The binder covers a mixed surface on its target, a response regulator receiver protein from Pseudoxanthomonas. Leucines and a valine form a greasy patch, with acidic side chains along one edge and a loop carrying lysine and arginine along another.

The target sequence: MSAPAKVLLVEDQFELRDLLCDVLQDMGMEVRTADDGNAALRILEEWPCDVLFSDIHMPGGVDGLALAATLLERHPEARVILASGHPRYQLAPLPAGTRFLQKPFRLGQFTDLIREALPA

The starting design, a 68-residue minibinder: STPEVRALERRIRKLEDRLDFILIGFQNGDFDGFSPGIRAKAFRVAKELVKKHARAVRAWEAAVRRAQ

A model of the two together, with the target as the first chain:
């Protein structure tokens, strides 16, 4: 059996972060979580993930685009899913290897994108 | 409006977005494909978000009064 996929989940709302972590674990994934971009960067230094899920807009100087760029520079095989309350046309172009998820989104959209991001 | 009022409005919107995620998930059966504990946790998360939302709305109301 192959090792479980590694997902880094970046979400500032604790209860949602906890719920989505449980969902991903129920799908068979190894999950780490962060509540902001700086925490996420620290995790990525020692635990590169297969999939990064993050909001684009986060306070504190490190946004989801910066996280995506950092991960993909070191690990171009990784996949990134970026969420935003703004429609796609209002955002800067997304890096190659990224998918966009407009908020509000459904759990099914989230899990479908995560499954699609995993290697075959 | 004041920076305090705007910050509370952003917090309220974020809480409402999280609540919508959960409620739409229940409406559409999105939690039904997972372990039974997931659905139970989703319900508890919704209850907690409702409580936080109520507090944020009360804080917003007070902040609006202070700004008048």
């Amino acid at each position: 059996m192959s090792a479980p996929a590694k997902v880094l989940l970046v979400e500032d709302q604790f209860e949602l972060r906890d719920l989505l972590c449980d969902v991903l674990q129920d799908m068979g994934m190894e999950v780490r979580t962060a509540d902001d971009g700086n925490a996420a960067l620290r995790i990525l230094e020692e635990w590169p993930c297969d999939v990064l899920f993050s909001d684009i807009h986060m306070p504190g100087g490190v946004d989801g685009l910066a996280l995506a760029a950092t991960l993909l520079e070191r690990h171009p095989e990784a996949r990134v899913i970026l969420a935003s309350g703004h429609p796609r046309y209002q955002l800067a172009p997304l890096p190659a290897g990224t998918r966009f998820l407009q908020k509000p989104f459904r759990l099914g959209q989230f899990t479908d994108l995560i499954r699609e991001a995993l290697p075959a | 409006s004041t920076p305090e009022v705007r910050a509370l409005e952003r917090r309220i919107r974020k809480l409402e977005d999280r609540l919508d995620f959960i409620l739409i998930g229940f409406q559409n059966g999105d939690f039904d494909g997972f372990s039974p504990g997931i659905r139970a946790k989703a319900f508890r998360v919704a209850k907690e978000l409702v409580k936080k939302h109520a507090r944020a709305v009360r804080a917003w109301e007070a902040a609006v009064r202070r700004a008048q």

All structures and binding effects here were computed, not measured. The binder met the target with its first two helices and the loop between them, and each design made two swaps in the best design so far.

The first design combined F31->T and L49->F. The binder's F31, in the loop, had rested on target L19 and L107, and its L49, in the second helix, on target Q13. This variant was predicted to perform worse than the start. F49 added target E15 and L16, but T31 only grazed L107, suggesting that the lost loop packing outweighed the gain.

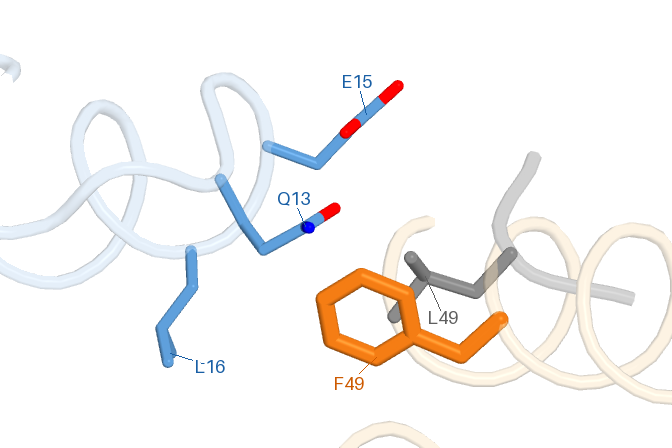
L49->F beside target Q13, E15 and L16, with the old side chain gray, the new one orange and target residues blue. Each close-up shows one of several predicted models, with close polar atoms joined by dashes; only those that persist from model to model count as bonds in the text.

Next came F26->Y and F34->A. F26, in the first helix, had no lasting target contact, while loop residue F34 lay across target V23, D26, M27 and L107. With these swaps, modelled recognition deteriorated sharply. Neither new residue held a contact, and binder F31 slipped off target L19, so the loop may have loosened.

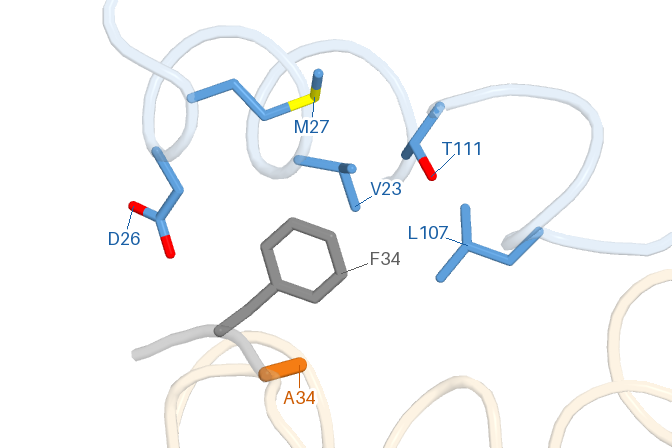
F34->A near target V23, D26, M27 and L107.

K14->R and L23->K both changed the first helix, where K14 had formed a salt bridge with target D12 and L23 had no steady partner. Carrying them, the binder was predicted to be stronger, and both were kept. R14 bridged target D12 and D55 and hydrogen-bonded to the H57 backbone. That reach may have helped, as may a polar K23 away from the interface.

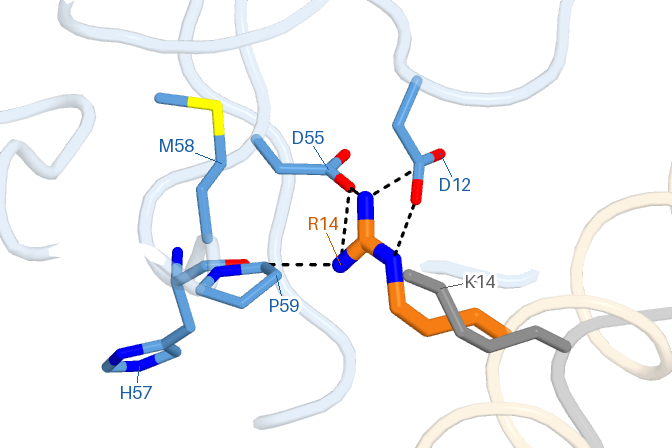
K14->R with target D12, D55 and H57.

The following design paired R18->D with E48->V. In the first helix, R18 had bridged target E11, D12 and D55 and touched Q13 and L16, close to the positive K103. In the second, E48 had sat against target E15. The result was a stronger predicted hit, and it became the best design so far. V48 packed on target E15 without charge repulsion, a plausible benefit. Binder D18 gave up the salt bridges and sat near the like-charged target E11, so its contacts did not explain the gain.

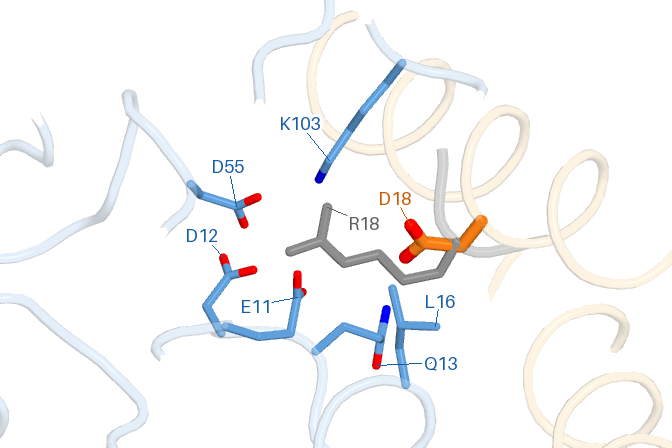
R18->D among target E11, D12, D55 and K103.

D18->S and V48->N replaced that aspartate near target E11 and that valine on target E15. Together they disfavored predicted binding. S18 only brushed target Q13 and L16, and N48 scarcely reached E15, so thinner packing may have been the cost.

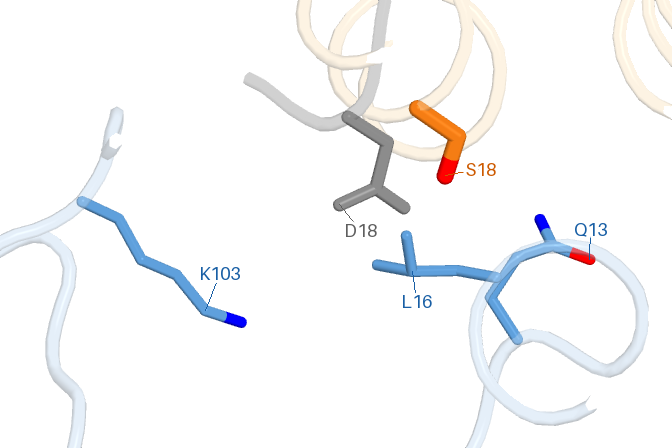
D18->S near target Q13, L16 and K103.

D20->Y and L49->N altered a first-helix contact with target P104 and a second-helix contact with target Q13. The best design so far remained the better predicted binder. Y20 covered target P104 and F105, but N49 lost its contact and binder K52 lost a hydrogen bond to target Q13. Releasing Q13 possibly cost more than the tyrosine added.

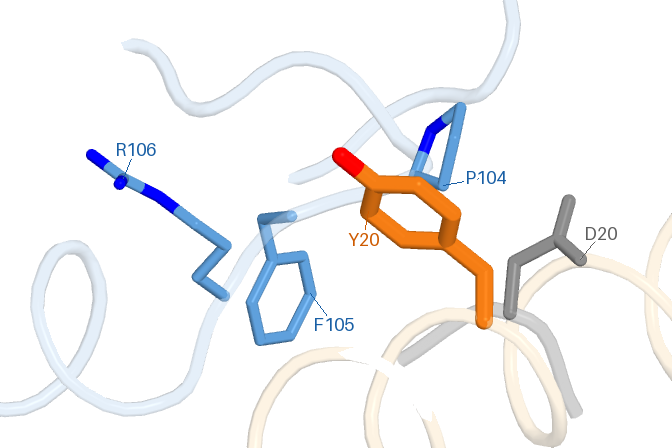
D20->Y beside target P104, F105 and R106.

F34->V and V48->I changed the ring spanning target V23, D26, M27 and L107, and the valine on target E15. In the predictions, this variant performed on par with the best design so far, which stayed in place. I48 still packed on target E15, while V34 barely met L107. The ring's broad contact was apparently dispensable here.

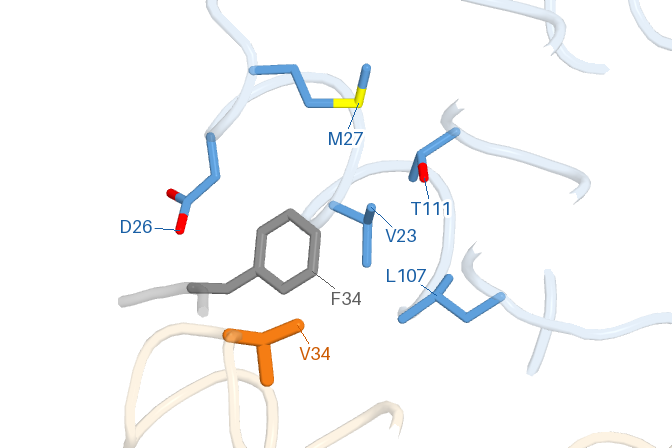
F34->V facing target V23, D26, M27 and L107.

Then came N28->W in the first helix and A42->V in the second. N28 had skimmed target R106, and A42 had sat against target L19. Computed recognition fell steeply. Both larger residues packed on those same partners, but binder F21 lost target L20 and binder F31 lost target L19. The extra bulk may have pushed these rings away.

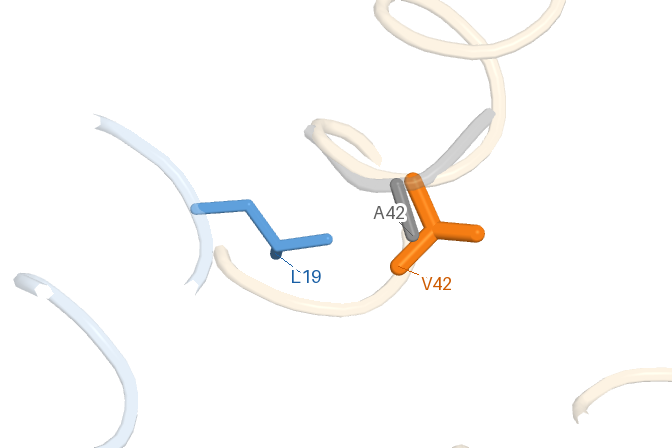
A42->V against target L19.

R14->K and I24->L returned to the first helix, where R14 by now only grazed target D12 and I24 leaned on target R106. With this pair the binder was expected to be stronger, and both swaps were carried forward. K14 bridged target E11 and D12, and L24 touched P104 as well as R106. Either could have helped, and lysine may have suited the acidic cluster better once binder R18 was gone.

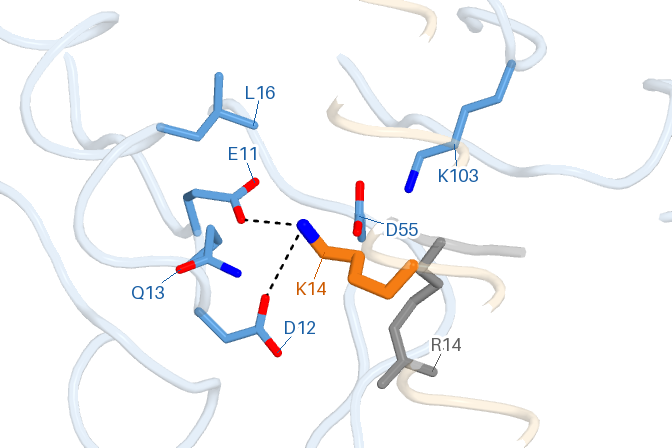
R14->K among target E11, D12, D55 and K103.

Another design joined F34->E to V48->K, replacing the ring beside target V23 and D26 and the valine on target E15. It was a far weaker predicted hit. E34 touched target L107 but sat near the negative D26, which lost its hydrogen bonds to binder S35. K48 packed on target E15 without forming a salt bridge, so it probably offered little compensation.

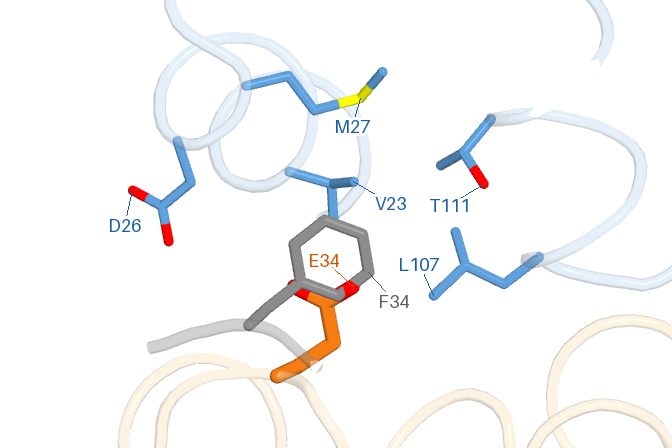
F34->E near target V23, D26, M27 and L107.

F31->Y and F34->L changed both loop rings, which between them had covered target L19, V23, D26, M27 and L107. The pair had a neutral influence on modelled binding and was not kept. Y31 held target L107 and L34 held target V23, which seemingly preserved enough greasy contact.

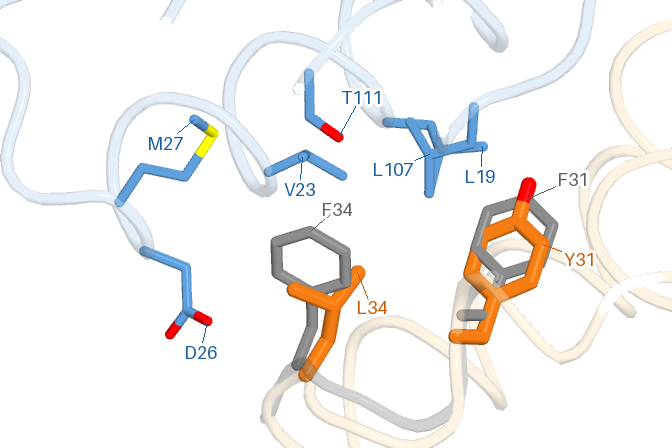
F31->Y and F34->L over target L19, V23, M27 and L107.

F31->D came with K41->H. F31 had packed on target L19 and L107, while K41, in the second helix, had bridged target D18 and D22 and touched L19. The best design so far was predicted to be much the better binder. Neither new residue kept a steady contact, and the binder sat differently on the target, plausibly because a greasy anchor and a charged one went together.

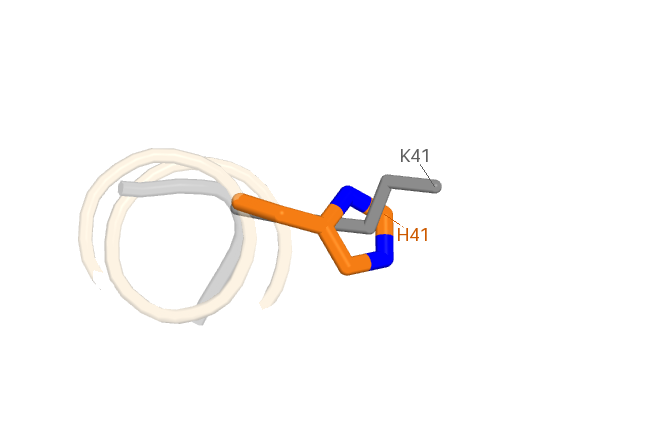
K41->H, with the old binder laid onto the new pose and no target residue near enough to draw.

In the design with D18->Y and F31->V, the old aspartate had touched target L16 near E11, and the old ring target L19 and L107. Its computed performance was far worse. Y18 hydrogen-bonded to target E11 and D12, but binder K14 lost its bridge to E11, and V31 hardly reached target L107. Either loss could have contributed.

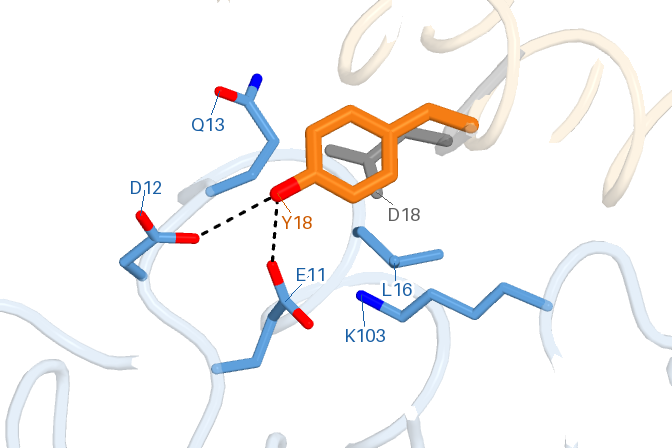
D18->Y beside target E11, D12, Q13 and L16.

F31->W and F34->E again replaced the rings on target L19, V23, D26, M27 and L107. Predicted recognition continued essentially unaltered, and neither swap was adopted. W31 kept both target L19 and L107, and E34 touched L107. Glutamate at 34 was therefore tolerable in this setting, hinting that its earlier partner, K48, shared the blame or that tryptophan compensated.

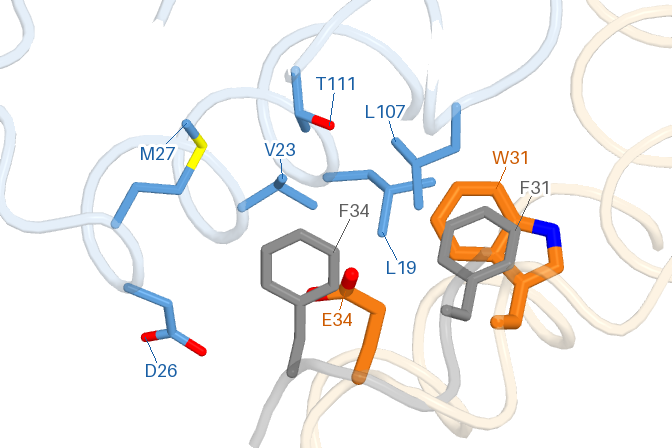
F31->W and F34->E over target L19, V23, D26 and L107.

F34->K was tried with K52->Q. F34 had covered the patch around target V23, and K52, in the second helix, had bonded to target Q13 and E15. Carrying both, the binder was predicted to be no different, so the best design so far stood. K34 just brushed target L107, and Q52 kept only the Q13 hydrogen bond. New packing elsewhere, including binder R44 on target E15, may have offset the losses.

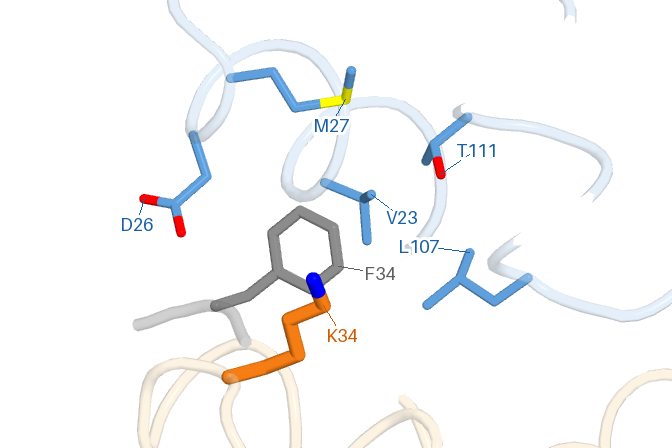
F34->K facing target V23, D26, M27 and L107.

S35->A and V45->A changed a loop serine hydrogen-bonded to target D26 and a second-helix valine on target E15. These swaps disfavored computed binding. A35 kept only the backbone bond, and A45 still touched target E15. The missing hydroxyl or the smaller packing surface could have been responsible.

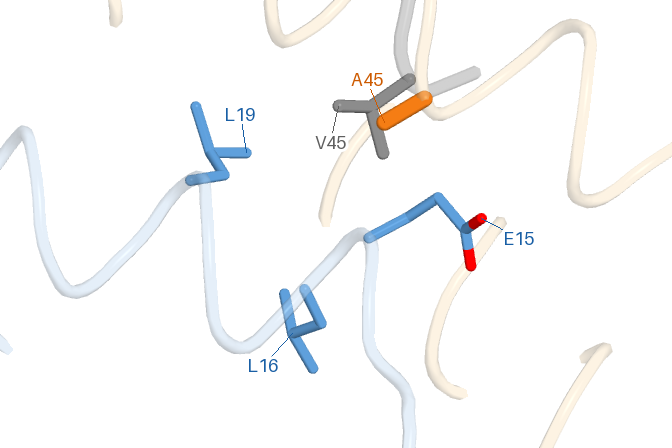
V45->A beside target E15, L16 and L19.

D18->W and V45->T replaced residues resting on target L16 and E15, respectively. The design was a weaker predicted hit. W18 spread over target E11, L16, L20, K103 and F105, and T45 stayed on E15. As with tyrosine at 18, binder K14 lost its bridge to target E11, suggesting that a large ring crowded it.

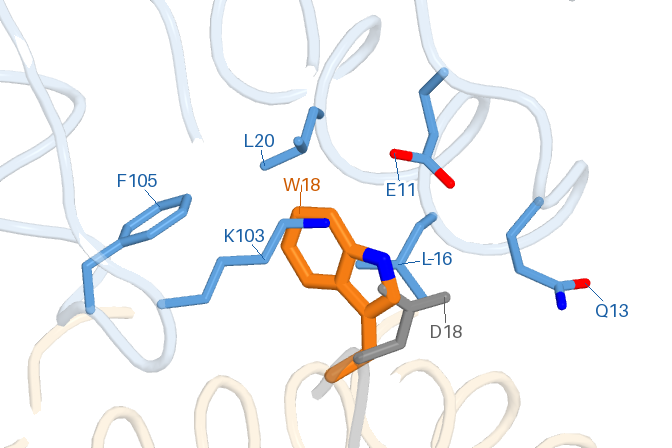
D18->W among target E11, L16, L20, K103 and F105.

L24->D and V48->K swapped the leucine on target P104 and R106 and the valine on target E15. The best design so far remained the better binder in the predictions. D24 made no lasting contact, and K48 again met target E15 without a salt bridge. Both sites seemed to prefer nonpolar packing to charge.

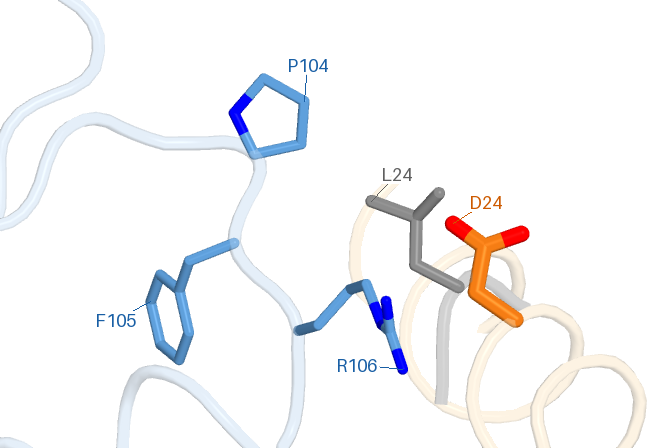
L24->D near target P104, F105 and R106.

The best design overall came from R14->K with I24->L. It differed from the start by R18->D, L23->K, I24->L and E48->V, and was predicted to bind far better, with a confidently modelled interface.

Its sequence: STPEVRALERRIRKLEDDLDFIKLGFQNGDFDGFSPGIRAKAFRVAKVLVKKHARAVRAWEAAVRRAQ

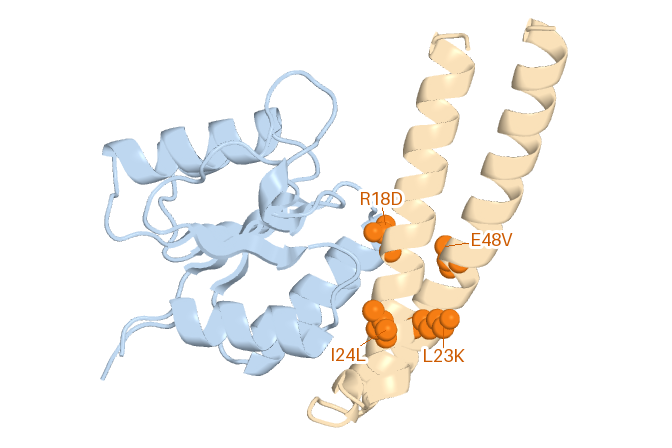
The final complex, with the target pale blue, the binder pale orange and side chains that differ from the start as orange spheres.

For this target, the predictions favored an aromatic residue at binder position 31, over target L19 and L107. Binder F21 also lay on the greasy patch, though it was never varied. Aliphatic side chains suited position 24, against target P104 and R106, and position 48, against target E15. Position 34 accepted several replacements despite its broad contacts, depending on the accompanying swap. Along the target's acidic edge, the favored binder offered K14, K41 and the S35 hydroxyl, and it retained V45, L49 and, less explicably, aspartate at 18.

Because swaps came in pairs, each single preference is an inference. With that caution, the predictions argued against small or charged residues at binder position 31, large rings at 18, added bulk at 28 and 42 together, and charge at 24 or 48.